User: How can an antibody grip a site that mixes positive charges with oily and aromatic side chains? The target is a bacterial HTH arsR-type domain-containing protein.

Target: MAERPDDTDLLFKALADPSRRKLLDVLHAHDGRTLNDLCEHLDMTRQGVTQHLHVLEAANLVVTMWRGREKLHFLNPVPLQEIYERWIAKFEKPRLKALGDLKRRLEKAHD

Starting antibody Fv: VH: EVQLQQSGAELVKPGASVKLSCTASGFSLTDYSIHWVKQRPEQGLEWIGRILPQFGFTRYDPKFQGKATITADTSSNSAYLQVSSLTSEDTAVYYCAREDLEKDIIDYWGQGTSVTVSS VL: DIQMTQTTSSLSASLGDRVTISCRASQDVRVRLNWYQQKPDGTVKLLIYYIDDLFSGVPSRFSGSGSGTDYSLTISNLEQEDVATYFCQQSLQLPWTFGGGTKLEIK

The two are predicted to dock like this:
Amino acid sequence: MAERPDDTDLLFKALADPSRRKLLDVLHAHDGRTLNDLCEHLDMTRQGVTQHLHVLEAANLVVTMWRGREKLHFLNPVPLQEIYERWIAKFEKPRLKALGDLKRRLEKAHD
Amino acid sequence: EVQLQQSGAELVKPGASVKLSCTASGFSLTDYSIHWVKQRPEQGLEWIGRILPQFGFTRYDPKFQGKATITADTSSNSAYLQVSSLTSEDTAVYYCAREDLEKDIIDYWGQGTSVTVSS
Amino acid sequence: DIQMTQTTSSLSASLGDRVTISCRASQDVRVRLNWYQQKPDGTVKLLIYYIDDLFSGVPSRFSGSGSGTDYSLTISNLEQEDVATYFCQQSLQLPWTFGGGTKLEIK
């Protein structure tokens, strides 16, 4: 099935919240955590953490696994890698060339 | 005390659109997720999609993408389902249902809204 | 998508009987298996979640069991109010899917 612009928009909307970005940082440091564990690292209500986790799951930034009756949450870096490849890596090559050209001009002027 | 009150039965023409409502009482819609489920006559239950009303995030079964639109209005504590380009296949009872976000289960259902598509 | 199958579409039993309704998933749904009751008037209620946990207010004559791909709902001491259609449902992954239902009638 072809990807739609809405999937990309969903991803950016999910990242546009400081609490959700903090939650991703916590998951990076403490992978495979329950809701209870995550709440211990955050200054927000249990309900708030729960809602943000659902938003992050909808954006595929968080994946879950069930160990018995415990729900464990994991950071999924795949969507972030896709952003990096599409926009950041793509733009860096022209920027590096421009900086290289400027450096050469300045070195010629200086001798 | 937890209730989801759905709008009344609809008789609509093919090609038209219908917008169904689901109003919560006894709880705040912003604390939960709302799902919509379709049941055709003498058939089982089909999951349409869901909304997280606090943030407006939606997910749909691919079969209903472009056909169904789920929205919510937190100020009226209500969720909505719009079904477009109606055909006889859309004749069904439509349920809204509440998801407990910690348990990831549907725990309470609305009474259902009957939609009949007839020329 | 995870397919949920209830091969028995209807079932007749007598008051006081023990009945068992089966549900099969196309893959392991772990603990994410739930049961719903739909009364003849269309009212739908949660009975059991996580395979065997009774929802608040559900009589103890209802019980669930199973693992992997095979699950069952058991009603002991059948009562007239149990006339309904019973659906299993997986909530492991979207789209959430339901079995086709098993209609229970009293002889």
């Amino acid at each position: 099935m072809a990807e739609r612009p809405d999937d990309t928009d969903l991803l950016f909307k999910a990242l546009a919240d400081p609490s959700r970005r903090k939650l991703l940082d916590v998951l990076h440091a403490h992978d495979g955590r329950t809701l209870n564990d995550l709440c211990e690292h955050l200054d927000m209500t249990r309900q708030g953490v729960t809602q943000h986790l659902h938003v992050l799951e909808a954006a595929n930034l968080v994946v879950t696994m069930w160990r018995g009756r415990e729900k464990l949450h994991f950071l999924n870096p795949v969507p972030l890698q896709e952003i990096y490849e599409r926009w950041i890596a793509k733009f860096e090559k022209p920027r590096l060339k421009a900086l290289g050209d400027l450096k050469r001009r300045l070195e010629k002027a200086h001798d | 005390e937890v209730q989801l009150q759905q709008s009344g039965a609809e008789l609509v023409k093919p090609g038209a659109s219908v917008k169904l409502s689901c109003t919560a009482s006894g709880f705040s819609l912003t604390d939960y997720s709302i799902h919509w489920v379709k049941q055709r006559p003498e058939q089982g239950l089909e999951w349409i999609g869901r909304i997280l009303p606090q943030f407006g995030f939606t997910r749909y079964d691919p079969k209903f993408q472009g056909k169904a639109t789920i929205t919510a209005d937190t100020s009226s504590n209500s969720a909505y389902l719009q079904v477009s380009s109606l055909t006889s296949e859309d004749t069904a009872v439509y349920y809204c249902a509440r998801e407990d976000l910690e348990k990831d289960i549907i725990d309470y259902w609305g009474q259902g809204t009957s939609v009949t598509v007839s020329s | 998508d995870i397919q949920m199958t209830q091969t028995t579409s209807s079932l007749s039993a007598s008051l006081g009987d023990r009945v068992t309704i089966s549900c099969r998933a196309s893959q392991d749904v772990r603990v994410r298996l739930n049961w719903y009751q739909q009364k003849p008037d269309g009212t739908v209620k949660l009975l059991i979640y996580y395979i065997d946990d009774l929802f608040s207010g559900v009589p103890s004559r209802f019980s669930g069991s199973g693992s992997g791909t095979d699950y069952s709902l058991t009603i002991s001491n059948l009562e007239q109010e149990d006339v309904a259609t019973y659906f299993c449902q997986q909530s492991l992954q979207l789209p959430w899917t339901f079995g086709g239902g098993t209609k229970l009638e009293i002889k």

Model: It must cover the nonpolar patches while leaving polar groups with partners or water. All structures and outcomes here are computed, with no experimental check. Numbering is sequential along each chain, and each mutant is compared with the incumbent, the best design so far.

User: Heavy-chain Thr30 hydrogen-bonds through its backbone to target Gln51, and heavy-chain Leu52 rests against target His54 and Val55. Do threonine 30 to serine and leucine 52 to glutamate weaken or strengthen the predicted association?

Model: They weaken it greatly, leaving no reliable modelled complex. Burying glutamate against valine is probably costly, though neither mutation is tested alone.

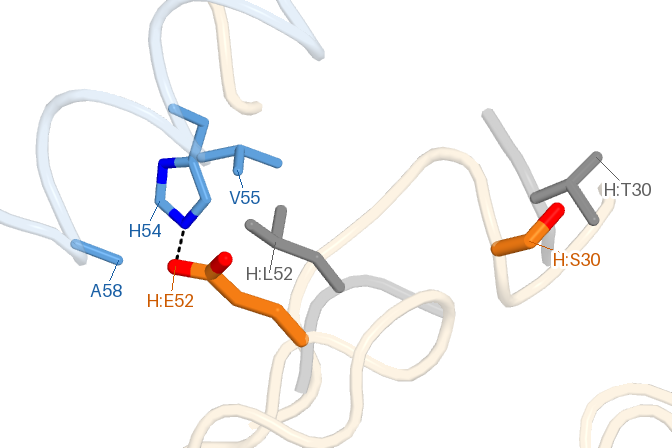
Heavy-chain leucine 52 to glutamate and threonine 30 to serine, with target His54 and Val55; old side chains are gray, new ones orange and target residues blue. Dashes in these pictures mark polar contacts in a single prediction; the discussion ignores those that don't recur across predictions.

User: Heavy-chain Asp31 hydrogen-bonds to target Gln47, while heavy-chain Asp104 bonds to target His54 and pairs with target Lys71. Comment on whether aspartate 31 to asparagine plus aspartate 104 to glycine favours predicted binding.

Model: It strongly disfavours it, and no dependable placement emerges. Losing the salt bridge is a plausible cause, but both mutations remove negative charge.

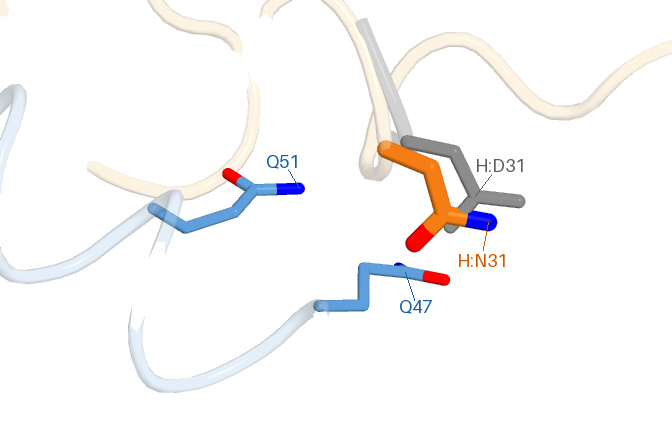
Heavy-chain aspartate 31 to asparagine, overlaid near target Gln47 and Gln51.

User: Heavy-chain Glu102 touches target Leu35 and forms a salt bridge with target Arg46. Is glutamate 102 to tryptophan a predicted gain-of-affinity substitution?

Model: No, predicted affinity falls sharply, and the docking becomes uncertain. A bulky neutral ring presumably cannot replace the carboxylate beside arginine.

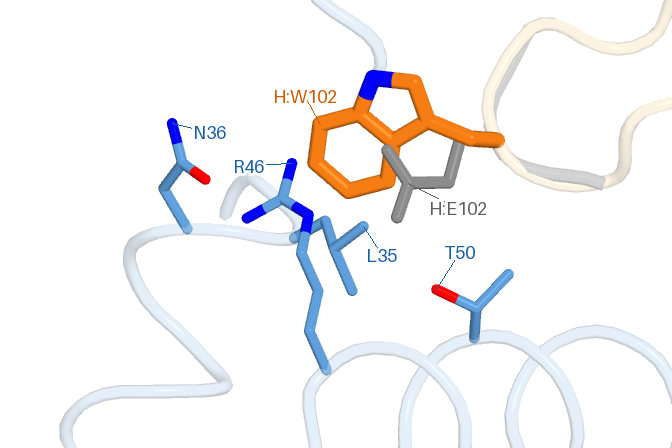
Heavy-chain glutamate 102 to tryptophan, overlaid near target Leu35 and Arg46.

User: Light-chain Asp52 pairs with target Arg69. Briefly: aspartate 52 to serine, plus heavy-chain glutamate 102 to methionine at the Arg46 contact, and binding?

Model: The pair badly impairs predicted binding. The antibody docks differently, with the methionine against target Arg67, Glu70 and Leu72 and the serine making no lasting contact. The lost salt bridges probably help fix its orientation.

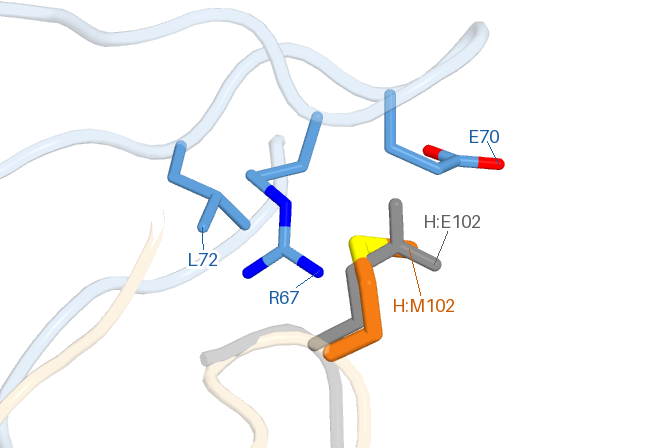
Heavy-chain glutamate 102 to methionine, in an overlay with target Arg67, Glu70 and Leu72.

User: Heavy-chain Gly56 grazes target Lys13, heavy-chain Arg59 target Glu57 and Ala58, and light-chain Arg30 target Trp66. Do glycine 56 to valine, arginine 59 to lysine and arginine 30 to proline weaken or strengthen the association?

Model: They are predicted to do neither, so the incumbent stays. The valine's backbone bonds to Lys13, the lysine reaches target Leu10 and the Ala58 backbone, and the proline still skims Trp66. Light-chain Arg32 now lies near target Lys71, and that repulsion may offset the added contacts.

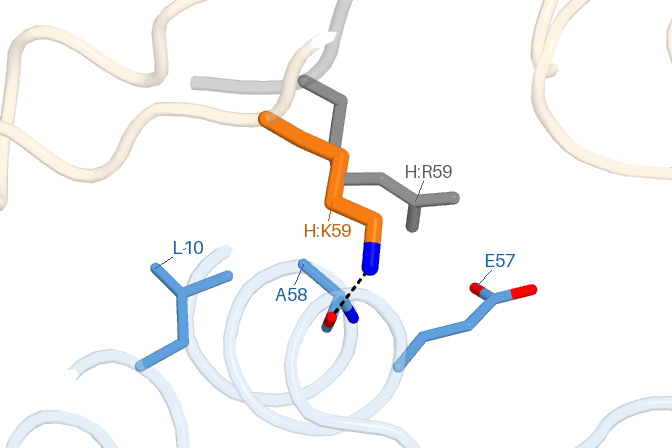
Heavy-chain arginine 59 to lysine, with target Leu10, Glu57 and Ala58.

User: Heavy-chain Gln54 brushes target Gln51, and heavy-chain Phe57 covers target Leu10, Lys13, Ala14, Val55 and Ala58. Comment on glutamine 54 to tyrosine with phenylalanine 57 to glutamine.

Model: This disfavours predicted binding. The tyrosine hardly engages Gln51, and the new glutamine keeps only Leu10 and Val55. A polar amide may suit that oily patch poorly.

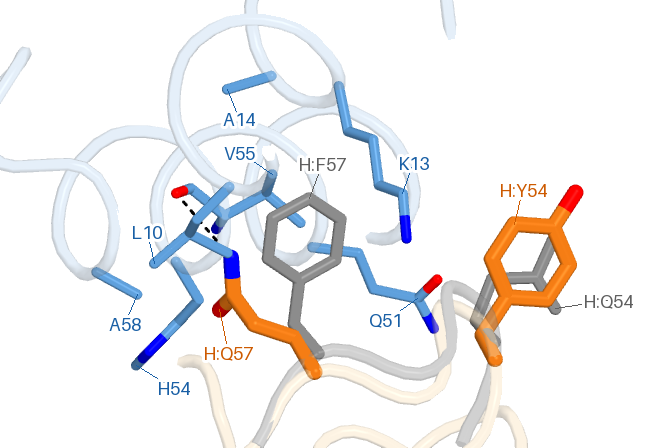
Heavy-chain phenylalanine 57 to glutamine and glutamine 54 to tyrosine, with target Leu10, Gln51 and Val55.

User: Heavy-chain Phe55 lies against target Gln51, His52 and Val55, its backbone bonded to target Lys13. Do phenylalanine 55 to leucine and its neighbours, glycine 56 to alanine and phenylalanine 57 to tyrosine, raise predicted affinity?

Model: No, they reduce it steeply, with no trustworthy arrangement. Altering both rings may spoil the loop's fit, but the mutations' effects cannot be separated.

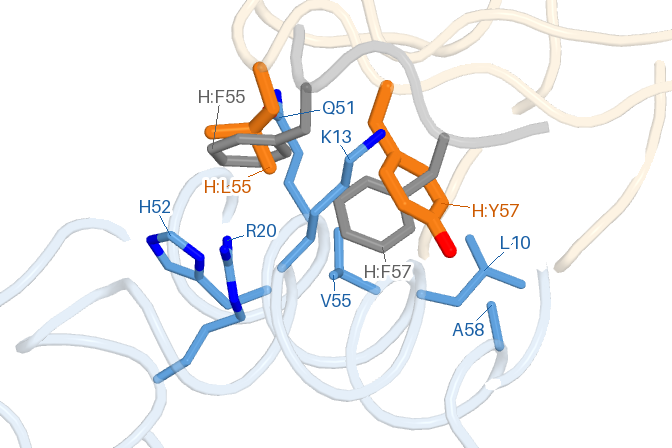
Heavy-chain phenylalanine 57 to tyrosine and phenylalanine 55 to leucine, with target Leu10, His52 and Val55.

User: Briefly: heavy-chain aspartate 104 to lysine, at the contact with target His54 and Lys71, and binding?

Model: It severely impairs predicted binding. The antibody relocates, its new lysine meeting target His30 and the Gly32 backbone. Losing the acid and facing Lys71 with a like charge probably undoes the original fit.

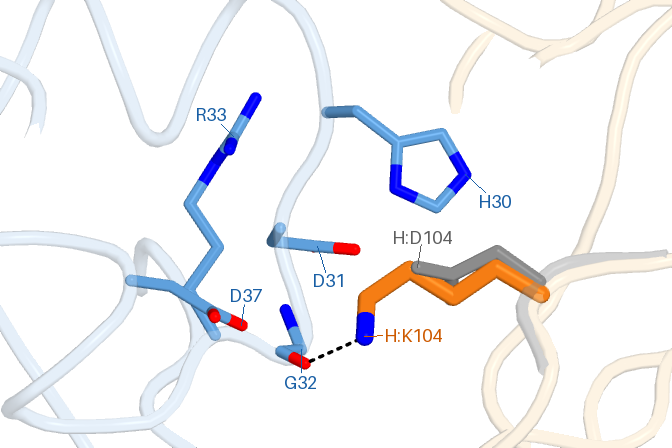
Heavy-chain aspartate 104 to lysine, in an overlay with target His30 and Gly32.

User: At those contacts with target Lys13, Lys71 and Trp66, do heavy-chain glycine 56 to tyrosine, heavy-chain aspartate 104 to glycine and light-chain arginine 30 to lysine weaken or strengthen the association?

Model: They are predicted to weaken it greatly, and no convincing complex forms. Every mutant lacking heavy-chain Asp104 fares badly, suggesting its charge matters, though the other mutations may contribute.

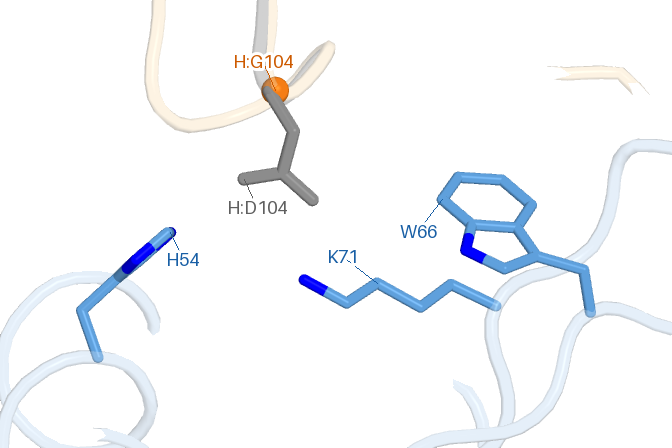
Heavy-chain aspartate 104 to glycine, overlaid near target His54, Trp66 and Lys71.

User: Light-chain Arg32 leans on target Trp66. Comment on arginine 32 to tyrosine with heavy-chain aspartate 31 to leucine and leucine 52 to valine, which face target Gln47 and Val55 respectively.

Model: They strongly disfavour predicted binding, leaving the placement unresolved. Leucine cannot supply aspartate's hydrogen bond, and the shorter valine may leave a gap, but no single cause is established.

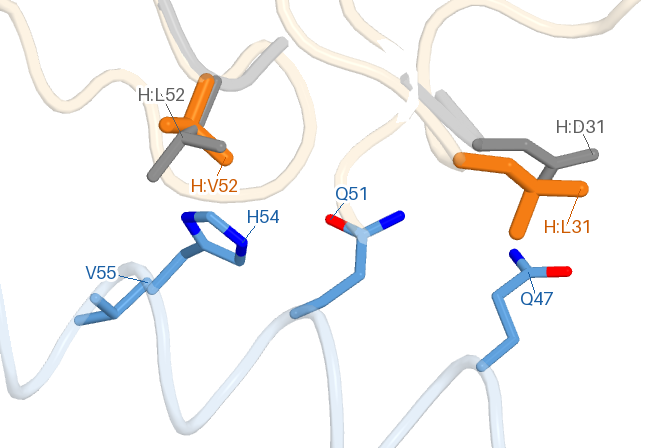
Heavy-chain leucine 52 to valine and aspartate 31 to leucine, overlaid near target Gln47, His54 and Val55.

User: Is heavy-chain glycine 56 to aspartate, at the glancing contact with target Lys13, a predicted gain-of-affinity substitution?

Model: Yes, predicted affinity improves, making this the incumbent. The aspartate's backbone bonds to Lys13, while heavy-chain Arg59 bonds to the target's Ala58 backbone and heavy-chain Gln65 to target Asp6. The earlier valine makes the same Lys13 bond without an overall gain, so negative charge near the lysine may be the advantage.

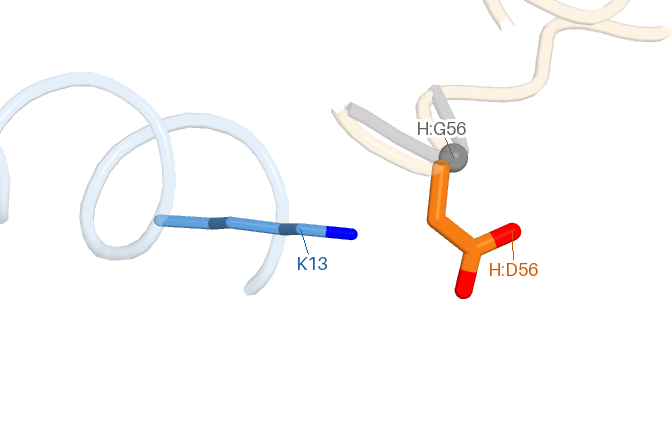
Heavy-chain glycine 56 to aspartate, with target Lys13.

User: Briefly: heavy-chain phenylalanine 57 to tryptophan, on the patch around target Leu10 and Val55, and binding?

Model: It drastically impairs predicted binding, with no credible docking. The larger ring probably does not fit.

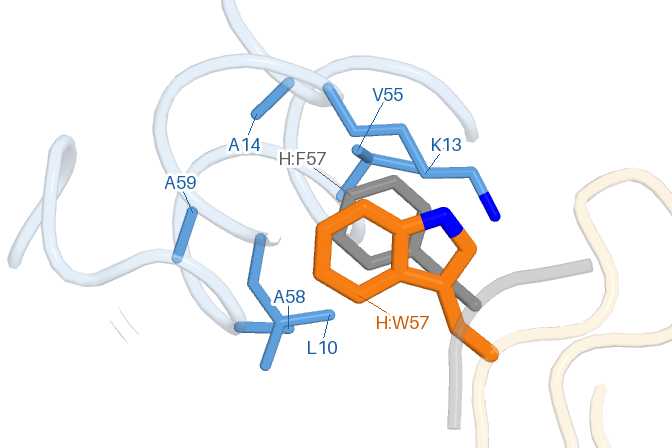
Heavy-chain phenylalanine 57 to tryptophan, with target Leu10, Ala14, Val55 and Ala58.

User: Heavy-chain Tyr32 has no stable contact, heavy-chain Phe55 sits on target Gln51, His52 and Val55, and light-chain Tyr50 bonds through its backbone to target Arg69. Do tyrosine 32 to tryptophan, phenylalanine 55 to proline and tyrosine 50 to leucine weaken or strengthen the association?

Model: They are predicted to weaken it. The tryptophan reaches target Gln47 and the leucine keeps the Arg69 bond, but the proline touches only target Lys13 and Val55. Heavy-chain positions 55 and 56 lose their backbone bonds to Lys13, perhaps because proline reshapes the loop.

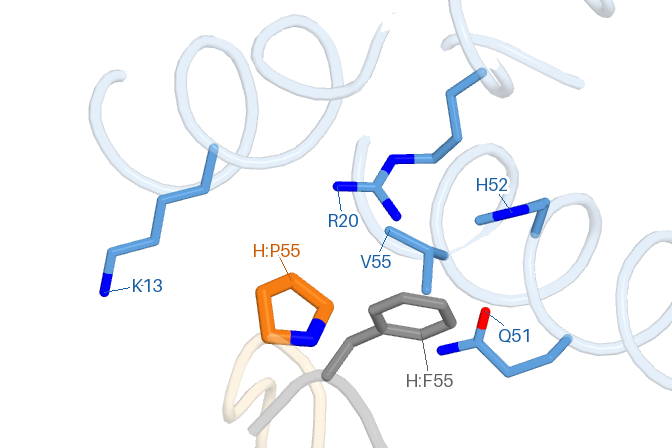
Heavy-chain phenylalanine 55 to proline, with target Lys13, His52 and Val55.

User: Comment on heavy-chain glutamine 54 to asparagine, heavy-chain phenylalanine 57 to tyrosine and light-chain arginine 32 to phenylalanine, which rest on target Gln51, Leu10 and Trp66 respectively.

Model: They strongly disfavour predicted binding. Yet the asparagine bonds to Gln51, the tyrosine bonds to the Leu10 backbone, and the phenylalanine keeps Trp66. Contacts with target Ala14 and between light-chain Val31 and target Arg69 disappear, which hardly explains so large a drop.

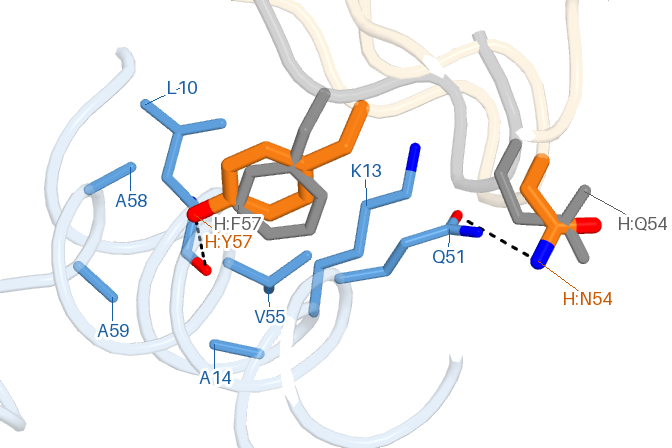
Heavy-chain phenylalanine 57 to tyrosine and glutamine 54 to asparagine, with target Leu10, Ala14 and Gln51.

User: Is heavy-chain threonine 30 to tyrosine, at the backbone bond to target Gln51, a predicted gain-of-affinity substitution?

Model: No, it reduces predicted affinity. That bond survives, but heavy-chain Leu52 leaves target His54 and Val55, and heavy-chain Phe55 loses its bond to target Lys13. The ring may displace the neighbouring loop.

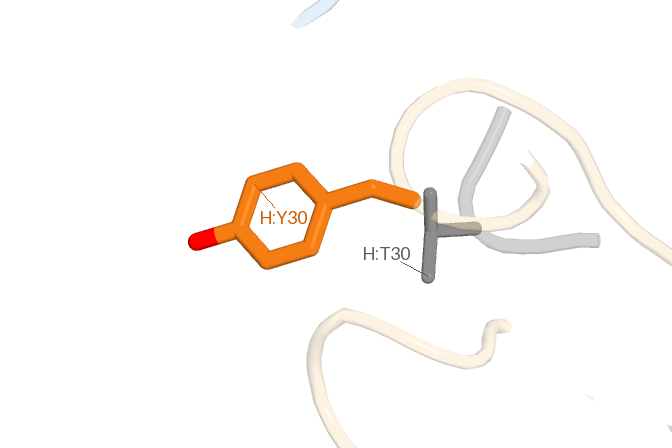
Heavy-chain threonine 30 to tyrosine, with no target residue near enough to draw.

User: Briefly: heavy-chain glutamine 54 to lysine, against target Gln51, plus phenylalanine 57 to valine, on the target's Leu10 patch, and binding?

Model: The pair improves predicted binding and joins Asp56 in the heavy chain of the new incumbent. The lysine lies against Gln51, and the valine touches just target Leu10 and Val55. Glutamine at 57 keeps those same contacts in a poorer mutant, so being compact and nonpolar may help, though the lysine could be responsible.

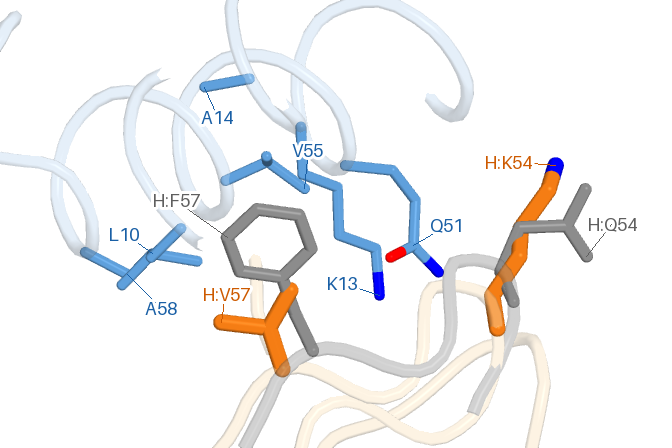
Heavy-chain phenylalanine 57 to valine and glutamine 54 to lysine, with target Leu10, Gln51 and Val55.

User: Heavy-chain Arg50 skims target His54, while light-chain Arg32 presses on target Trp66 and light-chain Leu92 brushes it. Do arginine 50 to histidine, arginine 32 to alanine and leucine 92 to valine weaken or strengthen the association?

Model: They are predicted to strengthen it, and all are kept. The histidine makes no persistent contact, the alanine still meets Trp66, and the valine grazes it. Heavy-chain Lys54 now hydrogen-bonds to target Gln51. Shedding arginines may ease repulsion from this basic surface, though no mutation is isolated.

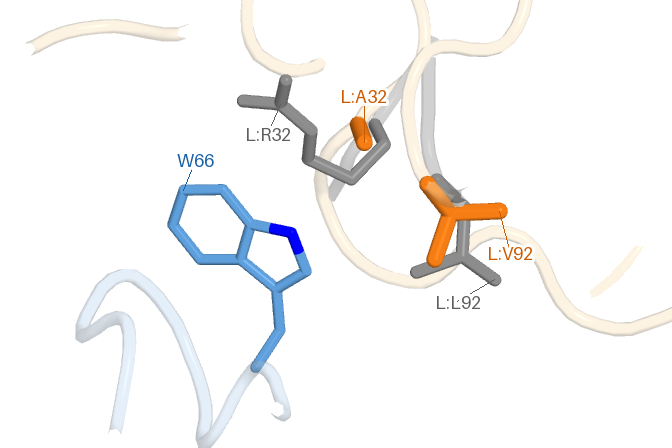
Light-chain arginine 32 to alanine and leucine 92 to valine, with target Trp66.

User: Which design comes out best, and what does this target want?

Model: This last incumbent, predicted to bind far better than the start, with a confidently modelled interface. It carries heavy-chain His50, Lys54, Asp56 and Val57, and light-chain Ala32 and Val92.

Final sequence: VH: EVQLQQSGAELVKPGASVKLSCTASGFSLTDYSIHWVKQRPEQGLEWIGHILPKFDVTRYDPKFQGKATITADTSSNSAYLQVSSLTSEDTAVYYCAREDLEKDIIDYWGQGTSVTVSS VL: DIQMTQTTSSLSASLGDRVTISCRASQDVRVALNWYQQKPDGTVKLLIYYIDDLFSGVPSRFSGSGSGTDYSLTISNLEQEDVATYFCQQSVQLPWTFGGGTKLEIK

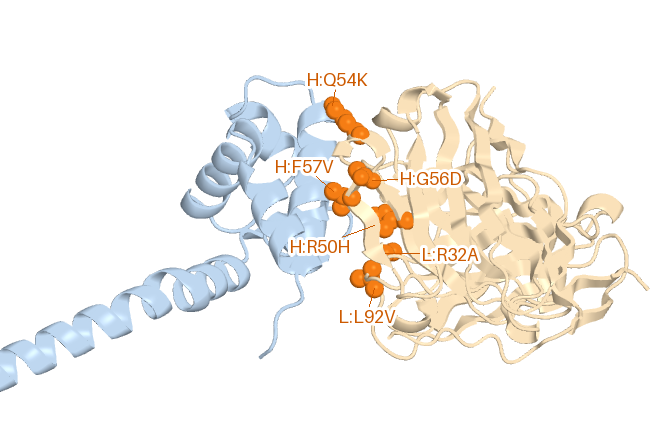
The whole final complex, with the target pale blue, the binder pale orange and side chains that differ from the start as orange spheres.

The predictions favour acids facing the target's basic residues: heavy-chain Glu102 at Arg46, Asp104 at Lys71 and Asp56 near Lys13, with light-chain Asp52 and Asp53 at Arg69. They favour keeping heavy-chain Leu52 and Phe55 over target Val55, and heavy-chain Thr30 and Asp31 bonded to target Gln51 and Gln47. Small nonpolar side chains appear to suit heavy-chain 57 at target Leu10 and light-chain 32 at target Trp66, though both arrive with other mutations. They argue against removing the acids at heavy-chain 102 and 104, placing rings larger than phenylalanine at heavy-chain 57, or putting tyrosine at heavy-chain 30.